Q: What is the target?

A: A Pvc16 family protein from Psychroserpens, possibly just one domain of it.

Q: We start with a 65-residue minibinder. Where does it sit?

Target: MVDKALDFISKALDTRLKNTFHSDEQHIAIGHVGSNRNETPLILSLLSIEEENVTHNVTFKRDSYNTRPTTLDDHVNLYVVLVVNKTLDYNSGLSLLSSARSCVINRPIYNHQTNSNFPENLSRLTLEVYNLSLDTQSRVWQSLGVSYLPSIVIKIRVISNTEPLITNPKSDTTQSKE

Starting binder: SMYERIKRELEEAMRRGDLAALRAIERRLDRMAGENQELGPVGVSNREILELYDIQYEYYKELAQ

Folding the sequences together gives this model.
Amino acid sequence: MVDKALDFISKALDTRLKNTFHSDEQHIAIGHVGSNRNETPLILSLLSIEEENVTHNVTFKRDSYNTRPTTLDDHVNLYVVLVVNKTLDYNSGLSLLSSARSCVINRPIYNHQTNSNFPENLSRLTLEVYNLSLDTQSRVWQSLGVSYLPSIVIKIRVISNTEPLITNPKSDTTQSKE
Amino acid sequence: SMYERIKRELEEAMRRGDLAALRAIERRLDRMAGENQELGPVGVSNREILELYDIQYEYYKELAQ
């Protein structure tokens, strides 16, 4: 789920940047901050995962008429950093970052109705710029183990209300006949 | 306003413990988020939709305790 959510958000933001800057080049890659593997101007990197499954039990108790199994709703909060990586100059990195931040603020909700390519196992993604105090920012960069680079932190709330694709091994499908 | 109307519906469904109504409101908010490009800021904004999602979320957290 986390990988699909990050992949979708990375591509959604990248599409916005391509349109804003009139460039077909990829601007965002998912990876470790400071890795030499990525040549993109921005890196999206996962900082932490916070799980919350509270809606699962409530929906099951009260929704007796719903034929879908909504009891598997998962709420997961992802904290990610979007970091300037390899740019022509400092100001161009800030411009890309500012545009990405604006996209987060202006387009904070994604679902199957906003995007036809939205991941099948997810119900909703919401984005929020997560403001850090200078002290917290220092601790984040210390834990990353690299020198500070211009960045924003984004909180992504991931909601899944579908069962895993492999919910029942040897499900009633089947026959192993040849 | 449409925001205040939906908020009242949400609060009434919460008061009754009507999970089917809460799910219907949630699906309505999902559709509105998809349609907001056409309506613009005149209707319920995406920021207001996020606030309504948060109200439902806090209610579900309380019930799970």
């Amino acid at each position: 789920m986390v990988d699909k959510a990050l992949d979708f958000i990375s591509k959604a933001l990248d599409t916005r940047l391509k349109n804003t800057f009139h460039s077909d080049e990829q601007h965002i890659a998912i990876g470790h901050v400071g890795s030499n593997r990525n040549e993109t101007p921005l890196i999206l990197s996962l900082l932490s995962i916070e799980e919350e499954n509270v809606t699962h039990n409530v929906t099951f108790k009260r929704d007796s008429y719903n034929t879908r199994p909504t009891t598997l709703d998962d709420h997961v909060n992802l904290y990610v950093v979007l970091v300037v990586n390899k740019t022509l100059d400092y100001n161009s990195g800030l411009s890309l970052l500012s545009s990405a931040r604006s996209c987060v603020i202006n387009r904070p909700i994604y679902n199957h109705q906003t995007n036809s390519n939205f991941p099948e196992n997810l119900s909703r993604l919401t984005l929020e710029v997560y403001n850090l105090s200078l002290d917290t920012q220092s601790r984040v960069w210390q834990s990353l183990g690299v020198s500070y680079l211009p960045s924003i932190v984004i909180k992504i709330r991931v909601i899944s209300n579908t069962e895993p694709l492999i919910t029942n091994p040897k499900s009633d499908t089947t026959q192993s006949k040849e | 306003s449409m925001y205040e109307r939906i908020k009242r519906e949400l609060e009434e469904a919460m008061r009754r413990g009507d999970l089917a109504a809460l799910r219907a409101i949630e699906r309505r908010l999902d559709r509105m988020a998809g349609e907001n490009q056409e309506l613009g800021p005149v209707g319920v904004s995406n920021r207001e939709i996020l606030e309504l999602y948060d109200i439902q979320y806090e209610y579900y957290k309380e019930l799970a305790q």

A: Its second and third helices lie across the target's loops and strands. Target P108 and I109 offer a nonpolar patch, while target D73 and R124 offer charged partners. All structures and binding effects here are predictions from modelled interfaces, not measurements.

Q: Verdict on L to Y at binder position 19?

A: Predicted to be beneficial. L19, in the second helix, has no steady target contact, whereas tyrosine reaches target F60, T70 and L72. The larger ring plausibly bridges a gap. Binder Q37 also gains a hydrogen bond to target R107. This mutant becomes the working design.

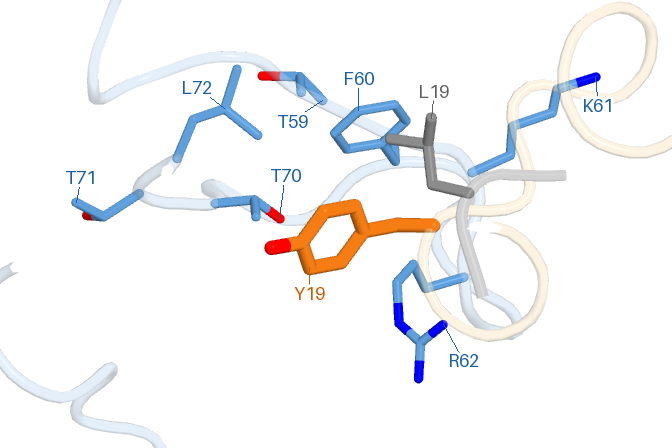
L to Y at position 19 near target F60, T70 and L72, with the old side chain gray, the new one orange and target residues blue. These views use one predicted model apiece and draw its polar contacts as dashes; the text counts only contacts that most of the models share.

Q: What do V to T at position 42 and N to D at position 46 do to the strength of the complex?

A: They are predicted to strengthen it. Position 42, in a loop, has no steady target contact either way. Position 46, in the third helix, rests against target P108 and I109 before and after, though it now carries a negative charge. A few contacts elsewhere disappear, including binder Y19 with target F60, so the contacts don't explain the gain. Both mutations enter the working design.

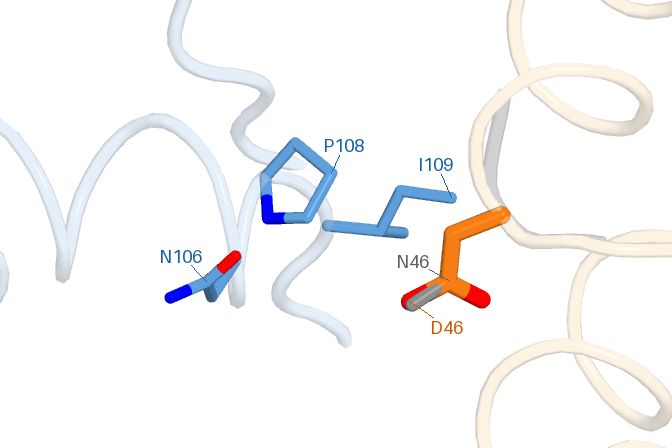
N to D at position 46 beside target N106, P108 and I109.

Q: Are D to N at position 46 and Y to H at position 57 likely to hurt the interaction?

A: Yes, they likely hurt it. Asparagine keeps the same packing partners. Y57, in the third helix, hydrogen-bonds to target E52 and lies against target H75. The shorter histidine bonds to H75 but loses E52. That loss or the missing charge at 46 could be responsible, and neither mutation is kept.

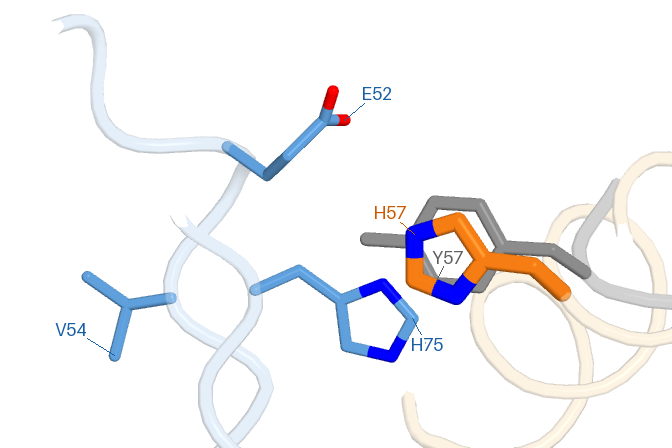
Y to H at position 57 among target E52, V54 and H75.

Q: Verdict on D to V at position 46?

A: Strongly detrimental, by prediction. Aspartate sits against target P108 and I109, but with valine no reliable bound arrangement emerges. Nonpolar neighbours evidently don't guarantee that a nonpolar replacement suits. Valine's branching near the backbone may fit this helical position poorly. D46 stays.

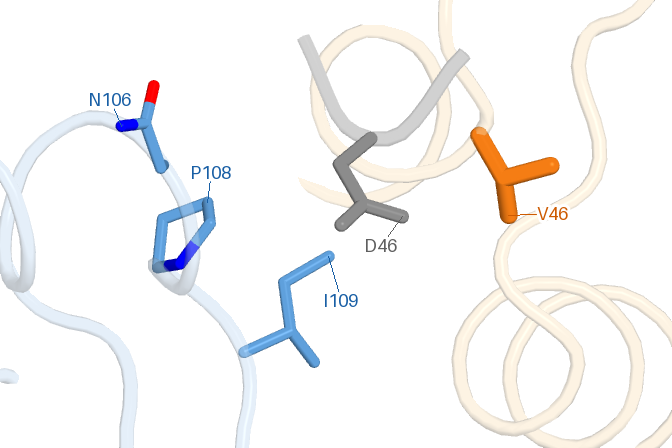
D to V at position 46, overlaid on the earlier design's pose near target P108 and I109.

Q: How do R to H at position 23 and A to Y at position 33 affect the complex?

A: They are expected to weaken it greatly. Both lie in the second helix. R23 forms a salt bridge with target D73, which histidine gives up, touching target L165 instead. A33 nestles against target I109, and tyrosine extends to target T114 too. The binder shifts, its D30 loses a salt bridge to target R124, and its Q37 loses T114. Lost charge pairing and crowding are both plausible causes. The working design stands.

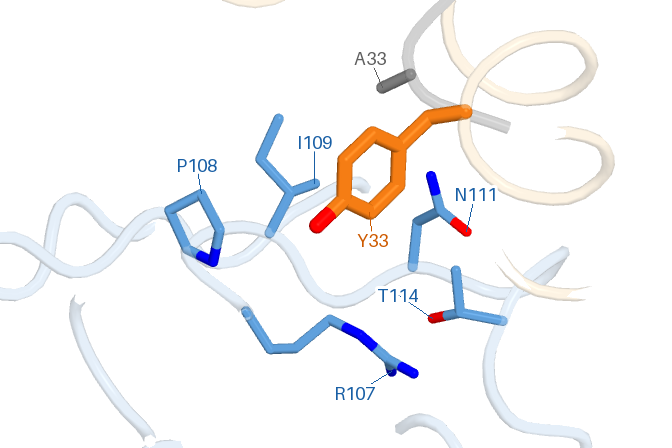
A to Y at position 33 near target I109, N111 and T114.

Q: Would A to D at position 33, G to L at position 34 and D to I at position 46 hurt the interaction?

A: Yes, severely, according to the prediction. Binder A33 and D46 both contact target I109, while G34 only grazes target Q113 and T114. The mutant cannot be placed with confidence, so its contacts are unknown. Isoleucine branches like valine and may share its difficulty at 46, but the other mutations could contribute. None is kept.

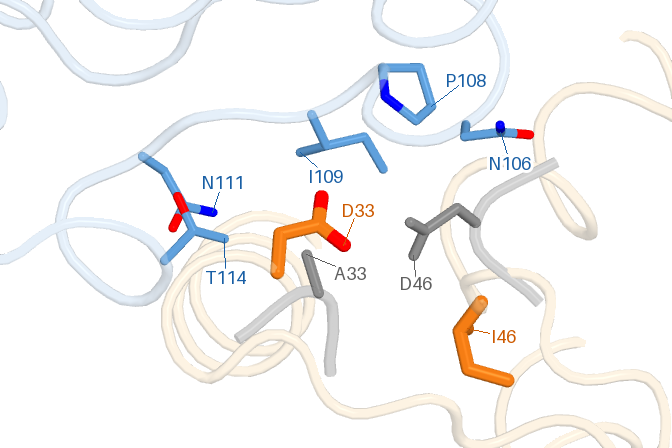
D to I at position 46 and A to D at position 33, overlaid on the earlier design's pose near target P108, I109 and T114.

Q: Verdict on G to P at position 17 with L to F at position 50?

A: Predicted to be very detrimental. Loop position 17 makes no steady target contact in either form. L50, in the third helix, fits against target P108, I109 and T126. Phenylalanine trades I109 for target E128, and binder D46 loses I109 too. The ring may be too bulky, or proline may strain the loop. Both are dropped.

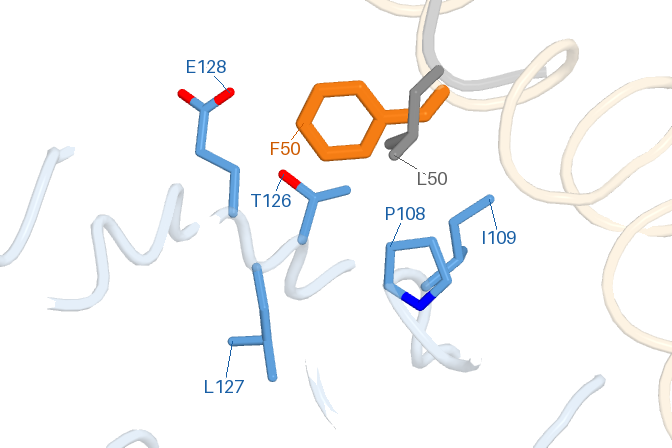
L to F at position 50 near target P108, I109, T126 and E128.

Q: What happens to the complex with R to I at position 23, A to Y at position 33 and Y to E at position 53?

A: It is predicted to be much weaker. R23 pairs with target D73, A33 touches target I109, and Y53, in the third helix, lies against target I109 and R124. The mutant has no dependable pose. Removing a positive charge, enlarging a small side chain and replacing a ring with an acid could each do harm. The working design is unchanged.

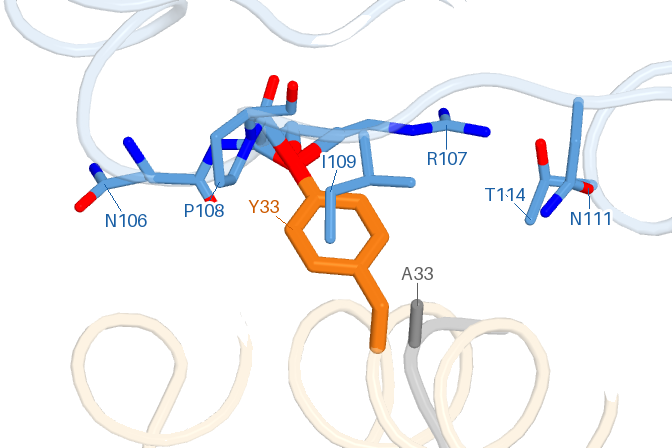
A to Y at position 33 with target P108, I109 and T114 nearby.

Q: Are A to D at position 33, Q to T at position 37 and L to F at position 50 likely to hurt?

A: Yes, a large loss is expected. Binder A33 and L50 flank target I109, and Q37, in the second helix, hydrogen-bonds to target R107 and the backbone of target T114. The mutant's placement is too uncertain to read contacts from. Threonine may be too short for those bonds, and aspartate would put charge beside a nonpolar residue. None carries forward.

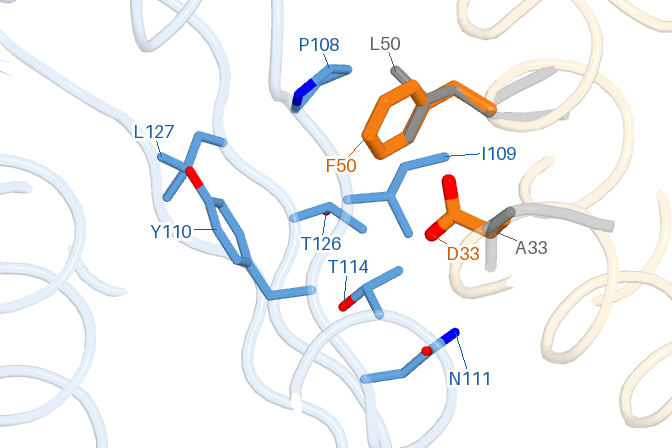
L to F at position 50 and A to D at position 33, overlaid on the earlier design's pose around target I109, T114 and T126.

Q: Verdict on D to Q at both positions 30 and 46?

A: Highly detrimental in the model. D30, in the second helix, has a salt bridge with target R124 and a backbone hydrogen bond with target N111. Glutamine merely rests against N111. At 46, glutamine keeps target P108 but loses I109, and the binder shifts. Short acidic side chains seem better suited, though the two effects can't be separated. Both aspartates stay.

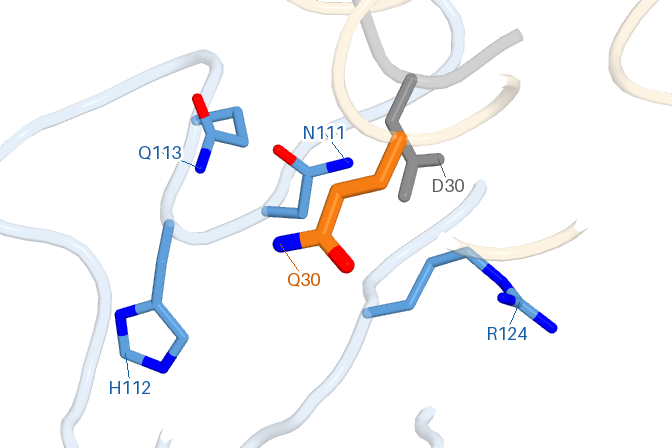
D to Q at position 30 near target N111 and R124.

Q: What do G to E at position 17 and G to Y at position 34 do to binding strength?

A: They are predicted to weaken it. Position 17 still has no steady target contact. Tyrosine at 34, in the second helix, turns a glancing touch on target Q113 and T114 into real packing, and binder K61 gains a salt bridge with target E52. These added contacts don't account for the loss; perhaps one of the glycines helps the binder's shape. Both glycines remain.

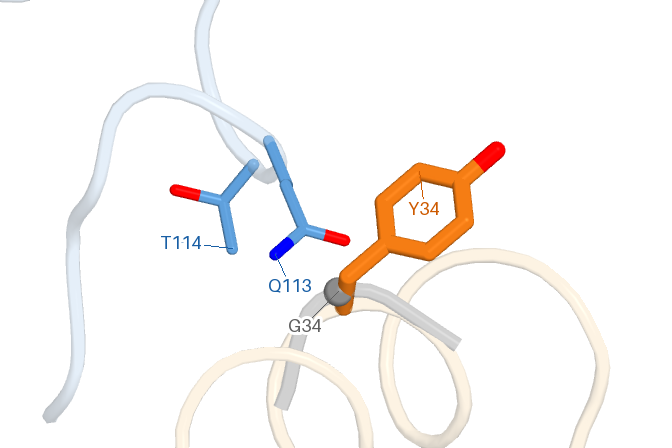
G to Y at position 34 beside target Q113 and T114.

Q: Is M to E at position 14 likely to hurt the interaction?

A: No, it probably stays about the same. Neither side chain at this first-helix position steadily contacts the target, which may explain the tolerance, although the pose shifts. The working design keeps methionine.

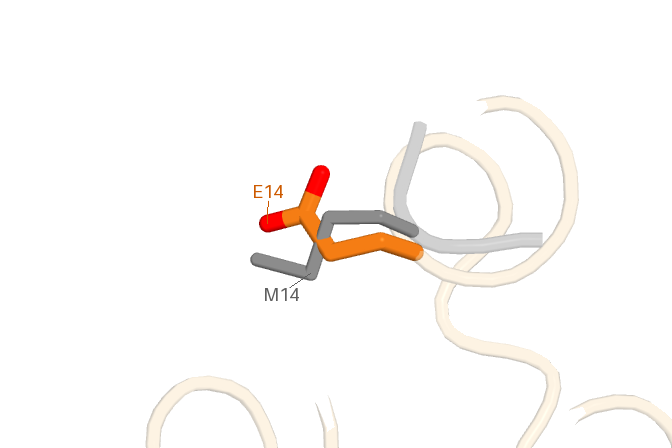
M to E at position 14, with no target residue close enough to draw.

Q: Verdict on E to Q at position 26 with A to P at position 64?

A: Markedly detrimental, as predicted from the models. E26, in the second helix, forms a salt bridge with target R124 despite lying near the like-charged target D73. Glutamine removes that repulsion but only brushes R124. Near the third helix's end, proline loses alanine's faint contact with target V54 and V58, and binder K61 also leaves V54. The lost bridge or a distorted helix could explain it. Neither is kept.

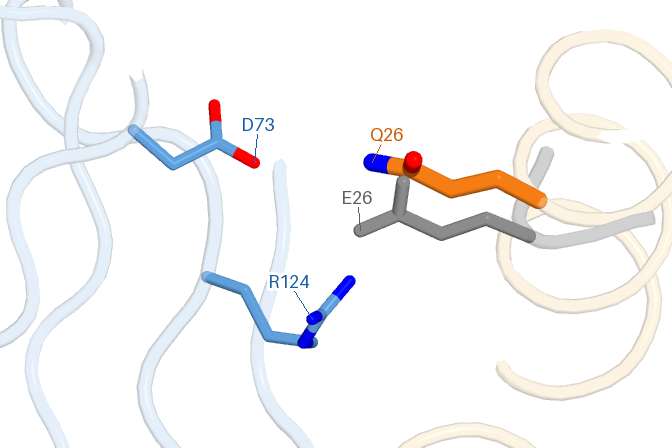
E to Q at position 26 near target D73 and R124.

Q: How do Y to F at position 19, L to N at position 39 and Y to E at position 60 affect the complex?

A: They are predicted to strengthen it. Y19 has no steady target contact in the working design, and phenylalanine just skims target L72. Position 39, ending the second helix, has no steady contact either way. In the third helix, Y60 lies against target T55, while glutamate lies against L72. These modest changes don't single out a cause. All three join the working design.

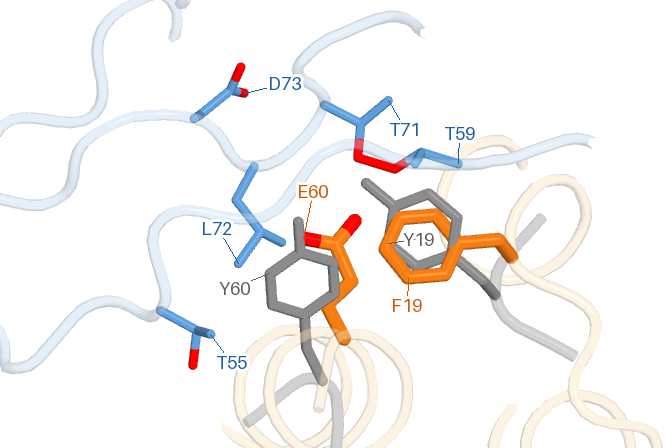
Y to E at position 60 and Y to F at position 19 near target T55 and L72.

Q: Would A to E at position 33 hurt the interaction?

A: Yes, it likely would. Glutamate keeps alanine's contact with target I109 and adds target T114. However, binder R31 loses target Q113, binder Q37 loses its bond to the T114 backbone, and binder D46 loses I109. A longer, charged side chain seems to disturb its neighbours. Alanine stays.

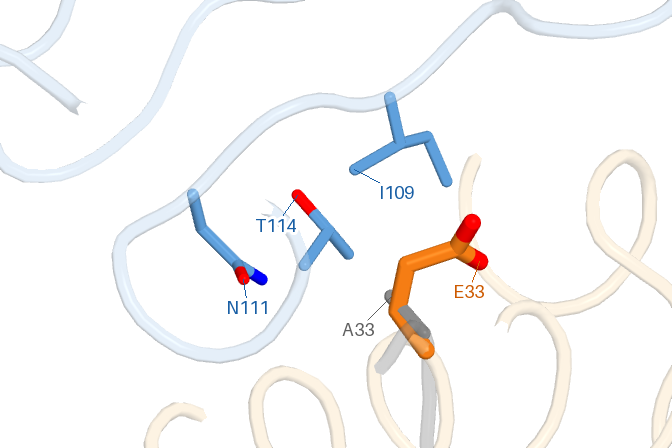
A to E at position 33 near target I109, N111 and T114.

Q: Which design is best overall?

A: The one with F19, N39, T42, D46 and E60. It is predicted to bind far better than the start, with a confidently modelled interface.

Its sequence: SMYERIKRELEEAMRRGDFAALRAIERRLDRMAGENQENGPTGVSDREILELYDIQYEYEKELAQ

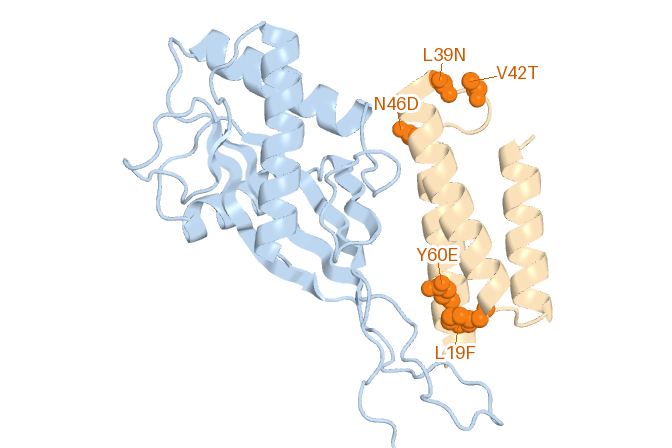
The whole final complex, with the target pale blue, the binder pale orange and side chains that differ from the start as orange spheres.

Q: What does this target want from a binder?

A: The predictions favor close packing around target I109 by binder A33, D46, I49, L50 and Y53. Around that core they favor complementary charges: binder R23 with target D73, binder E26 and D30 with target R124, and binder D54 with target R157. Binder Q37 supplies a long polar side chain reaching target R107 and T114, and binder Y57 a ring against target H75. The best design also has F19 and E60 near target L72, though their separate contributions are unknown.

The clearest things to avoid are valine at 46 and glutamate at 33, each predicted to hurt on its own. Every mutant that enlarges A33, replaces G17, puts phenylalanine at 50 or removes the charge at 23, 26 or 30 also fares worse, but those warnings rest mostly on combined mutations.